# Substitutions in a minibinder against a primosomal protein N domain

The target is a bacterial primosomal protein N C-terminal domain-containing protein, possibly just one domain of it: MIHHLFRGPNPDKLKFVAETWARRVEAKLGGVVEVRGPVPSPIEKIKDEYRYQVWYFTNSVTKVIPELAKLRDEFTWPDGVTQVLDVDPVNLV

The starting binder has 63 residues: SEREYRRELKRVEKEGDRRLDENGITSPKDRKSLKKEFKGMFEDLWAANGGSFSDKDLRKIFN

The site spans a helical stretch of the target, with hydrophobic F16 and V17 among positively charged K13, R23, R24 and K28, and a target loop from F75 to D79. The binder meets it mainly through the second of its three helices.

All structures and binding outcomes here are computed predictions, not measurements. Each mutant is built on and compared with the baseline, the best design so far. Residues belong to the binder unless marked as the target's.

## M41I/D44T

In helix 2, M41 rests against target R23, R24 and A27, while D44 forms salt bridges with target R24 and K28. Is M41I/D44T likely to strengthen binding?

Result: No, it is predicted to be neutral, and the baseline stays. I41 still meets target R23 and R24, and T44 lies against target A27 and K28. This packing may offset the lost salt bridges.

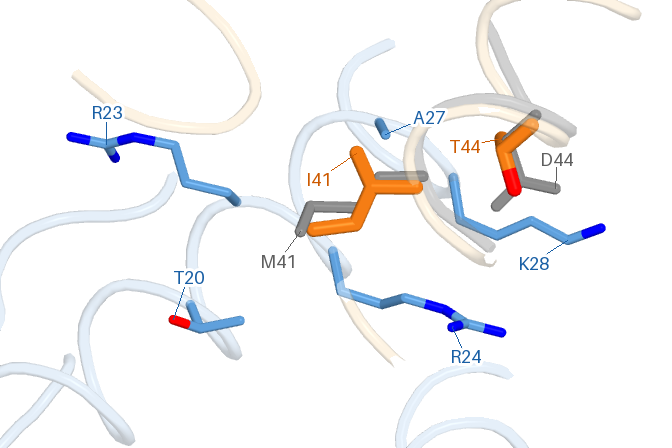
M41I/D44T near target R23, R24, A27 and K28, with old side chains gray, new ones orange and target residues blue. The close-ups each come from a single predicted structure, whose polar contacts are dashed; the text counts only contacts that most of the models share.

## F38L

F38, in helix 2, sits against target F16 and T20. F38L: keep or toss, for predicted binding?

Result: Toss; modeled binding worsens sharply. Leucine loses target F16 and only grazes target T20, suggesting that this patch needs the larger aromatic ring to cover it.

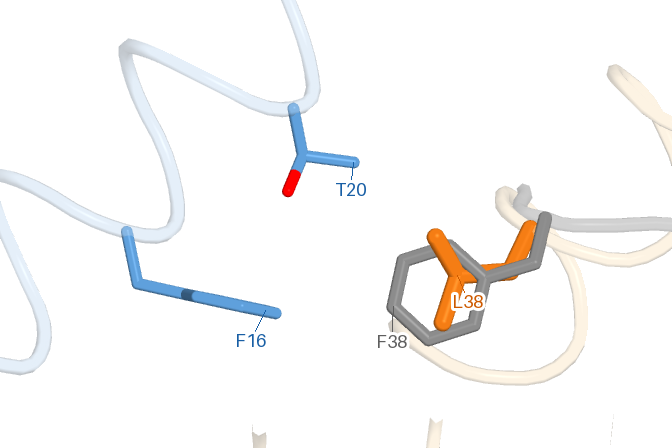
F38L beside target F16 and T20.

## E37Y/N63W

E37, in helix 2, pairs with target R24, touches target F75 and hydrogen-bonds to target T76. Terminal N63 just brushes target R23. True or false: E37Y/N63W would boost predicted affinity?

Result: False; predicted affinity drops steeply, and the binder cannot be placed reliably. Losing the glutamate that links the target's helix and loop is a plausible cause, though N63W may contribute.

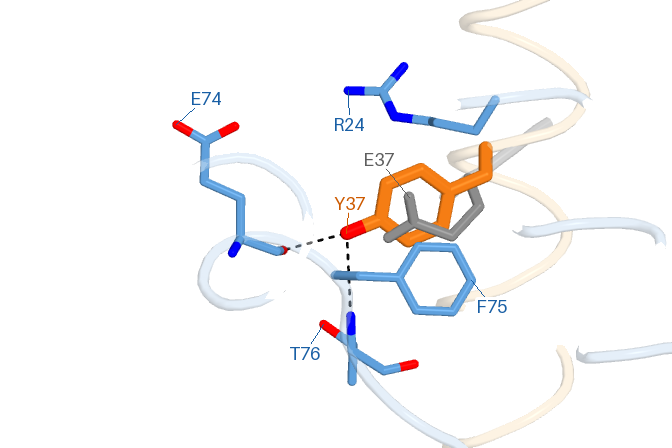
E37Y with target R24, F75 and T76.

## L34Y/F62Q

L34, in helix 2, nestles among target F16, V17, T20 and P78. The backbone of F62, in helix 3, hydrogen-bonds to target R23. In what direction, if any, would L34Y/F62Q move predicted binding?

Result: Far downward, in the model. Y34 loses target P78, Q62 makes no lasting contact, and D30 loses its hydrogen bond to the backbone of target D79. Tyrosine may be bulky enough to push the loop away, but its effect is not isolated.

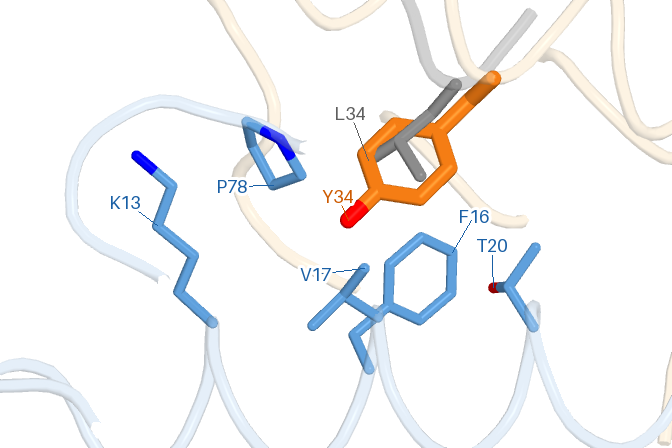
L34Y among target F16, V17, T20 and P78.

## G40E/M41P/D44W/F62W

G40, in helix 2, hardly reaches target R24, while M41, D44 and F62 together engage target R23, R24, A27 and K28. Is G40E/M41P/D44W/F62W likely to strengthen binding?

Result: No, it is predicted to weaken it greatly, and no dependable arrangement emerges. Proline may disrupt helix 2, although any of the four substitutions could contribute.

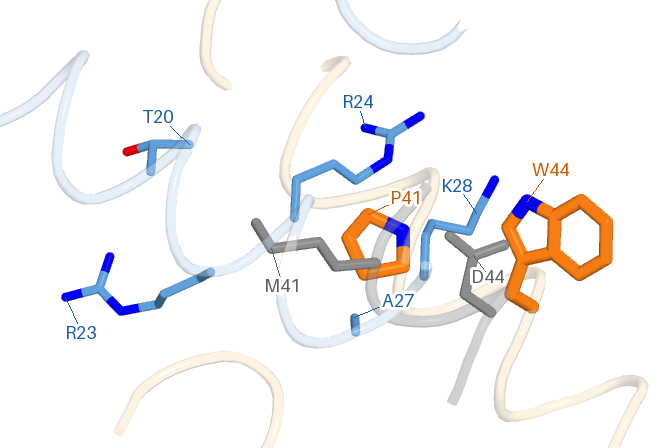
M41P/D44W facing target R23, R24, A27 and K28.

## D44Q

D44 pairs its negative charge with target R24 and K28. D44Q: keep or toss, for predicted binding?

Result: Toss; computed binding worsens. Glutamine lies against target A27 and K28 but forms no salt bridges. That loss probably matters here, though the neutral M41I/D44T mutant suggests the charge is not always needed.

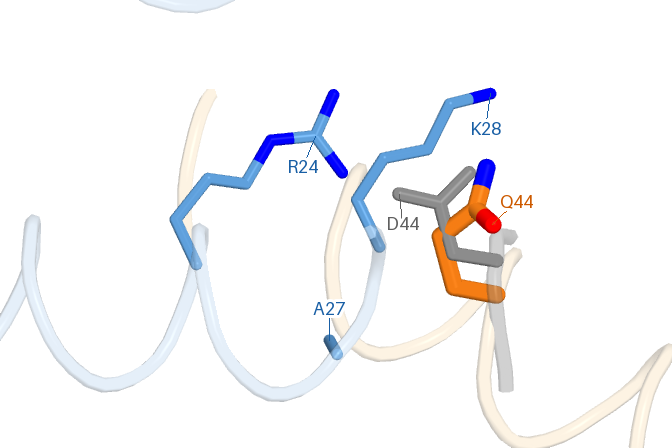
D44Q with target R24, A27 and K28.

## S33A

S33, in helix 2, leans on target T76. True or false: S33A would boost predicted affinity?

Result: True, predicted affinity goes up, and S33A joins the baseline. Alanine keeps the contact, and K36 gains a hydrogen bond to the backbone of target E74. Alanine favors helices and has no hydroxyl to bury, which may seat helix 2 better against the loop.

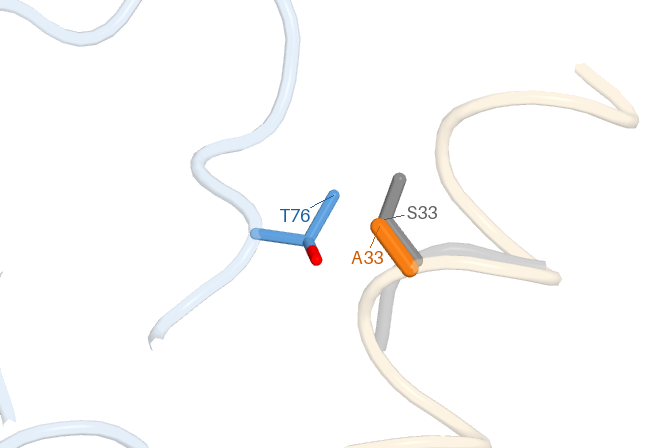
S33A beside target T76.

## N23R/F38Y/D44E/N63V

N23, in helix 1, and F38 both touch target F16. D44 now pairs with target R24 and touches target A27, while N63 skims target R23. In what direction, if any, would N23R/F38Y/D44E/N63V move predicted binding?

Result: Steeply downward, by prediction. The binder's placement is too uncertain for contacts to explain why. Adding a charge and a hydroxyl around hydrophobic target F16 is one possible cause.

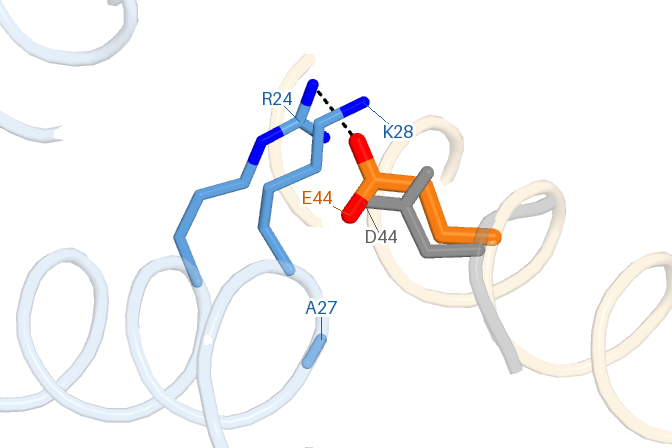
D44E near target R24, A27 and K28.

## I25Q/D44Y

I25, in the loop after helix 1, touches target K13, and D44 meets target R24 and A27. Is I25Q/D44Y likely to strengthen binding?

Result: No, expected binding is much weaker, with no trustworthy model of the complex. The mutant gives up both a hydrophobic loop residue and a charge partner for target R24, and either loss could matter.

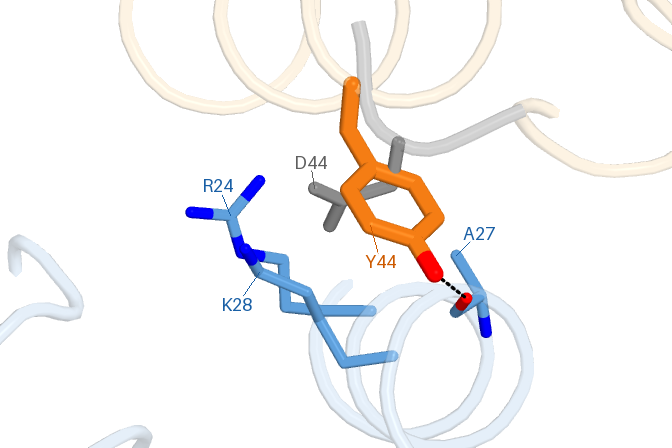
D44Y near target R24, A27 and K28.

## A33Q/K36H/E37W/F62H

A33, K36 and E37 line helix 2 opposite target E74, F75 and T76. E37 also pairs with target R24, and the F62 backbone bonds to target R23. A33Q/K36H/E37W/F62H: keep or toss, for predicted binding?

Result: Toss; modeled binding is far worse, and the binder's position becomes uncertain. As with E37Y/N63W, an aromatic ring replaces the glutamate, a suggestive parallel that does not isolate the cause.

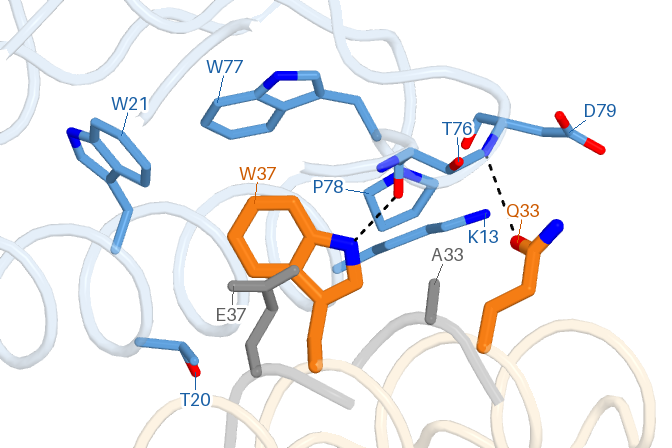
A33Q/E37W near target T20, W21, T76 and P78.

## N63Q

N63, the last residue, has only a glancing contact with target R23. True or false: N63Q would boost predicted affinity?

Result: False; predicted affinity stays about level, and N63 is retained. Glutamine makes the same marginal contact, so a longer amide apparently adds little.

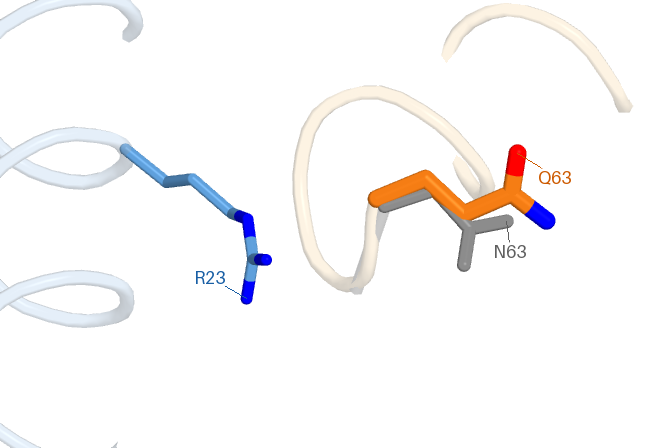
N63Q beside target R23.

## R19K/K35Q

R19, in helix 1, lies against target F16, while K35, in helix 2, has no consistent target partner. In what direction, if any, would R19K/K35Q move predicted binding?

Result: Upward, in the model, and both substitutions enter the baseline. K19 still touches target F16, Q35 stays clear of the target, and L34 loses target T20, so contacts do not explain the gain. Carrying less positive charge toward a positive site may help.

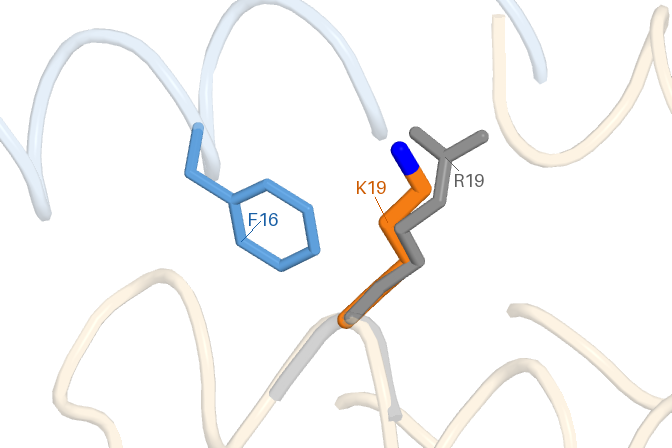
R19K beside target F16.

## K19F/K29Y/I61W/N63D

K19 touches target F16, and K29, in helix 2, forms a salt bridge with target D79. The backbones of I61, in helix 3, and N63 now hydrogen-bond to target R23. Is K19F/K29Y/I61W/N63D likely to strengthen binding?

Result: No, predicted binding weakens greatly. F19 keeps its contact, Y29 rests on target P78 and D79, and W61 adds packing against target R23 and A27. However, the K29 salt bridge goes, as do the bonds from positions 62 and 63 to target R23. These polar losses may outweigh the extra packing.

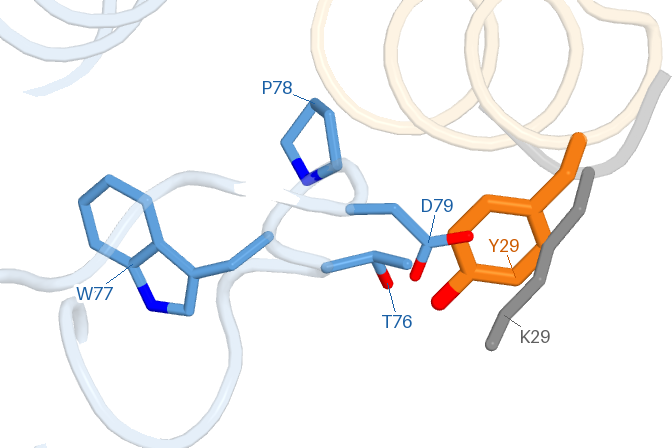
K29Y with target T76, W77, P78 and D79.

## K10R/G40A/M41I/D44T

K10, in helix 1, has no regular target contact. G40 grazes target R24, D44 pairs with it, and M41 meets target R23, R24 and A27. K10R/G40A/M41I/D44T: keep or toss, for predicted binding?

Result: Keep; computed binding improves, and all four enter the baseline. A40 presses on target R24, I41 on target R23 and R24, and T44 on target A27 and K28. E37 regains a hydrogen bond to target T76. Since M41I/D44T is neutral in the starting design, helix-favoring A40 may make the difference, but K10R or the changed baseline could also matter.

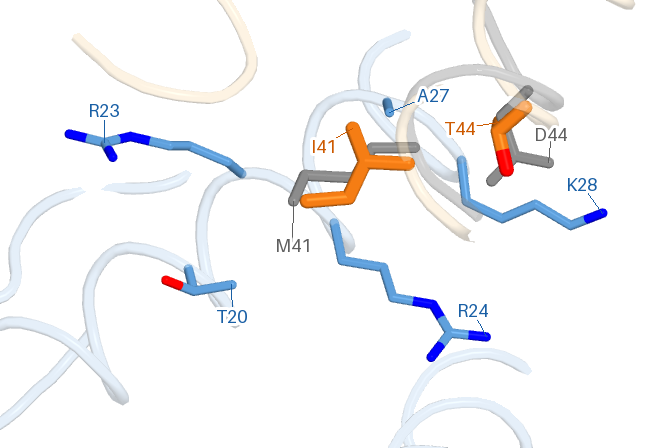
M41I/D44T against target R23, R24, A27 and K28.

## K29E

K29 lies against target D79 and forms a salt bridge with it. True or false: K29E would boost predicted affinity?

Result: False; predicted affinity is about unchanged, and K29 stays. Glutamate holds no contact with the target, suggesting that this salt bridge contributes little overall.

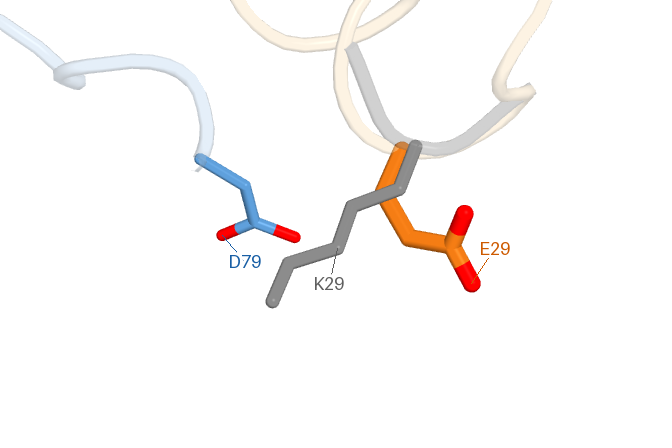
K29E near target D79.

## F62T

F62 hydrogen-bonds to target R23 through its backbone. In what direction, if any, would F62T move predicted binding?

Result: Downward, by prediction. T62 scarcely reaches target R23, and I25 loses a contact with target F16. The phenylalanine ring may help hold the backbone where it can bond.

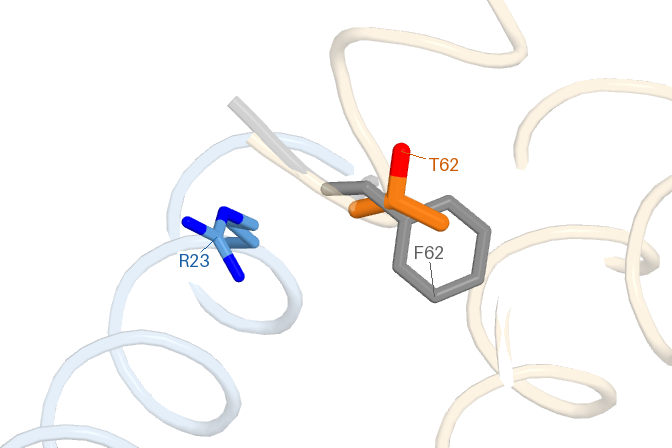
F62T beside target R23.

## I25K

In this baseline, loop residue I25 rests on target F16. Is I25K likely to strengthen binding?

Result: No, modeled binding is far weaker, and no reliable placement is found. Lysine probably suits neither the hydrophobic ring nor the positive charge of nearby target K13.

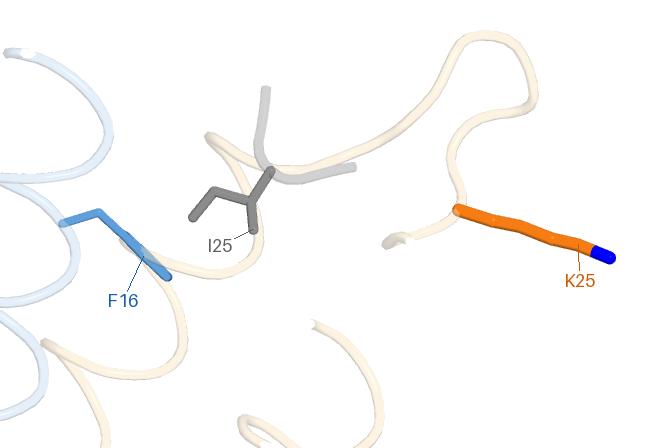
I25K, overlaid on the baseline's pose, beside target F16.

## What this target wants from a binder

The best design carries K10R/R19K/S33A/K35Q/G40A/M41I/D44T and is predicted to bind far better than the start, with a confidently modeled interface.

Its sequence is: SEREYRRELRRVEKEGDRKLDENGITSPKDRKALQKEFKAIFETLWAANGGSFSDKDLRKIFN

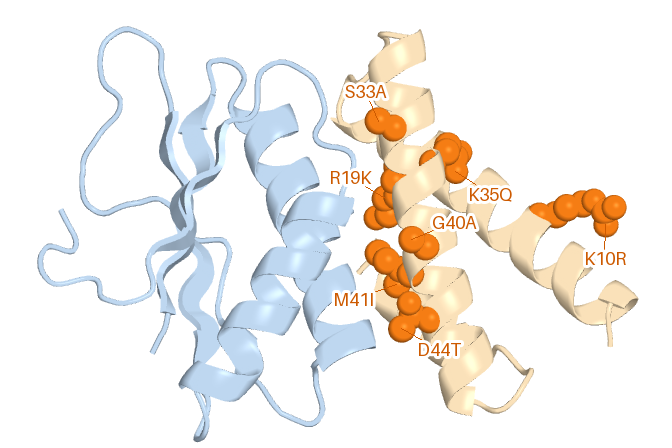
The final complex, with the target pale blue, the binder pale orange and substituted side chains as orange spheres.

The predictions favor hydrophobic cover for target F16, supplied by I25, L34 and F38 and bordered by K19, L20 and N23. Single substitutions argue against lysine at 25 and against shrinking F38 to leucine. The case against extra bulk at 34 is less direct.

Opposite the target loop, they favor a small alanine at 33 and appear to favor glutamate at 37, which links target R24 and T76. D30 pairs with target K13 and K36 bonds to target T76, though neither is tested alone. The K29 salt bridge looks dispensable.

Along target R23 to K28, compact A40, I41 and T44 fare well together, and phenylalanine is preferred to threonine at 62. The predictions discourage glutamine at 44 and, with less certainty, proline within helix 2 or large aromatics in place of charged interface residues.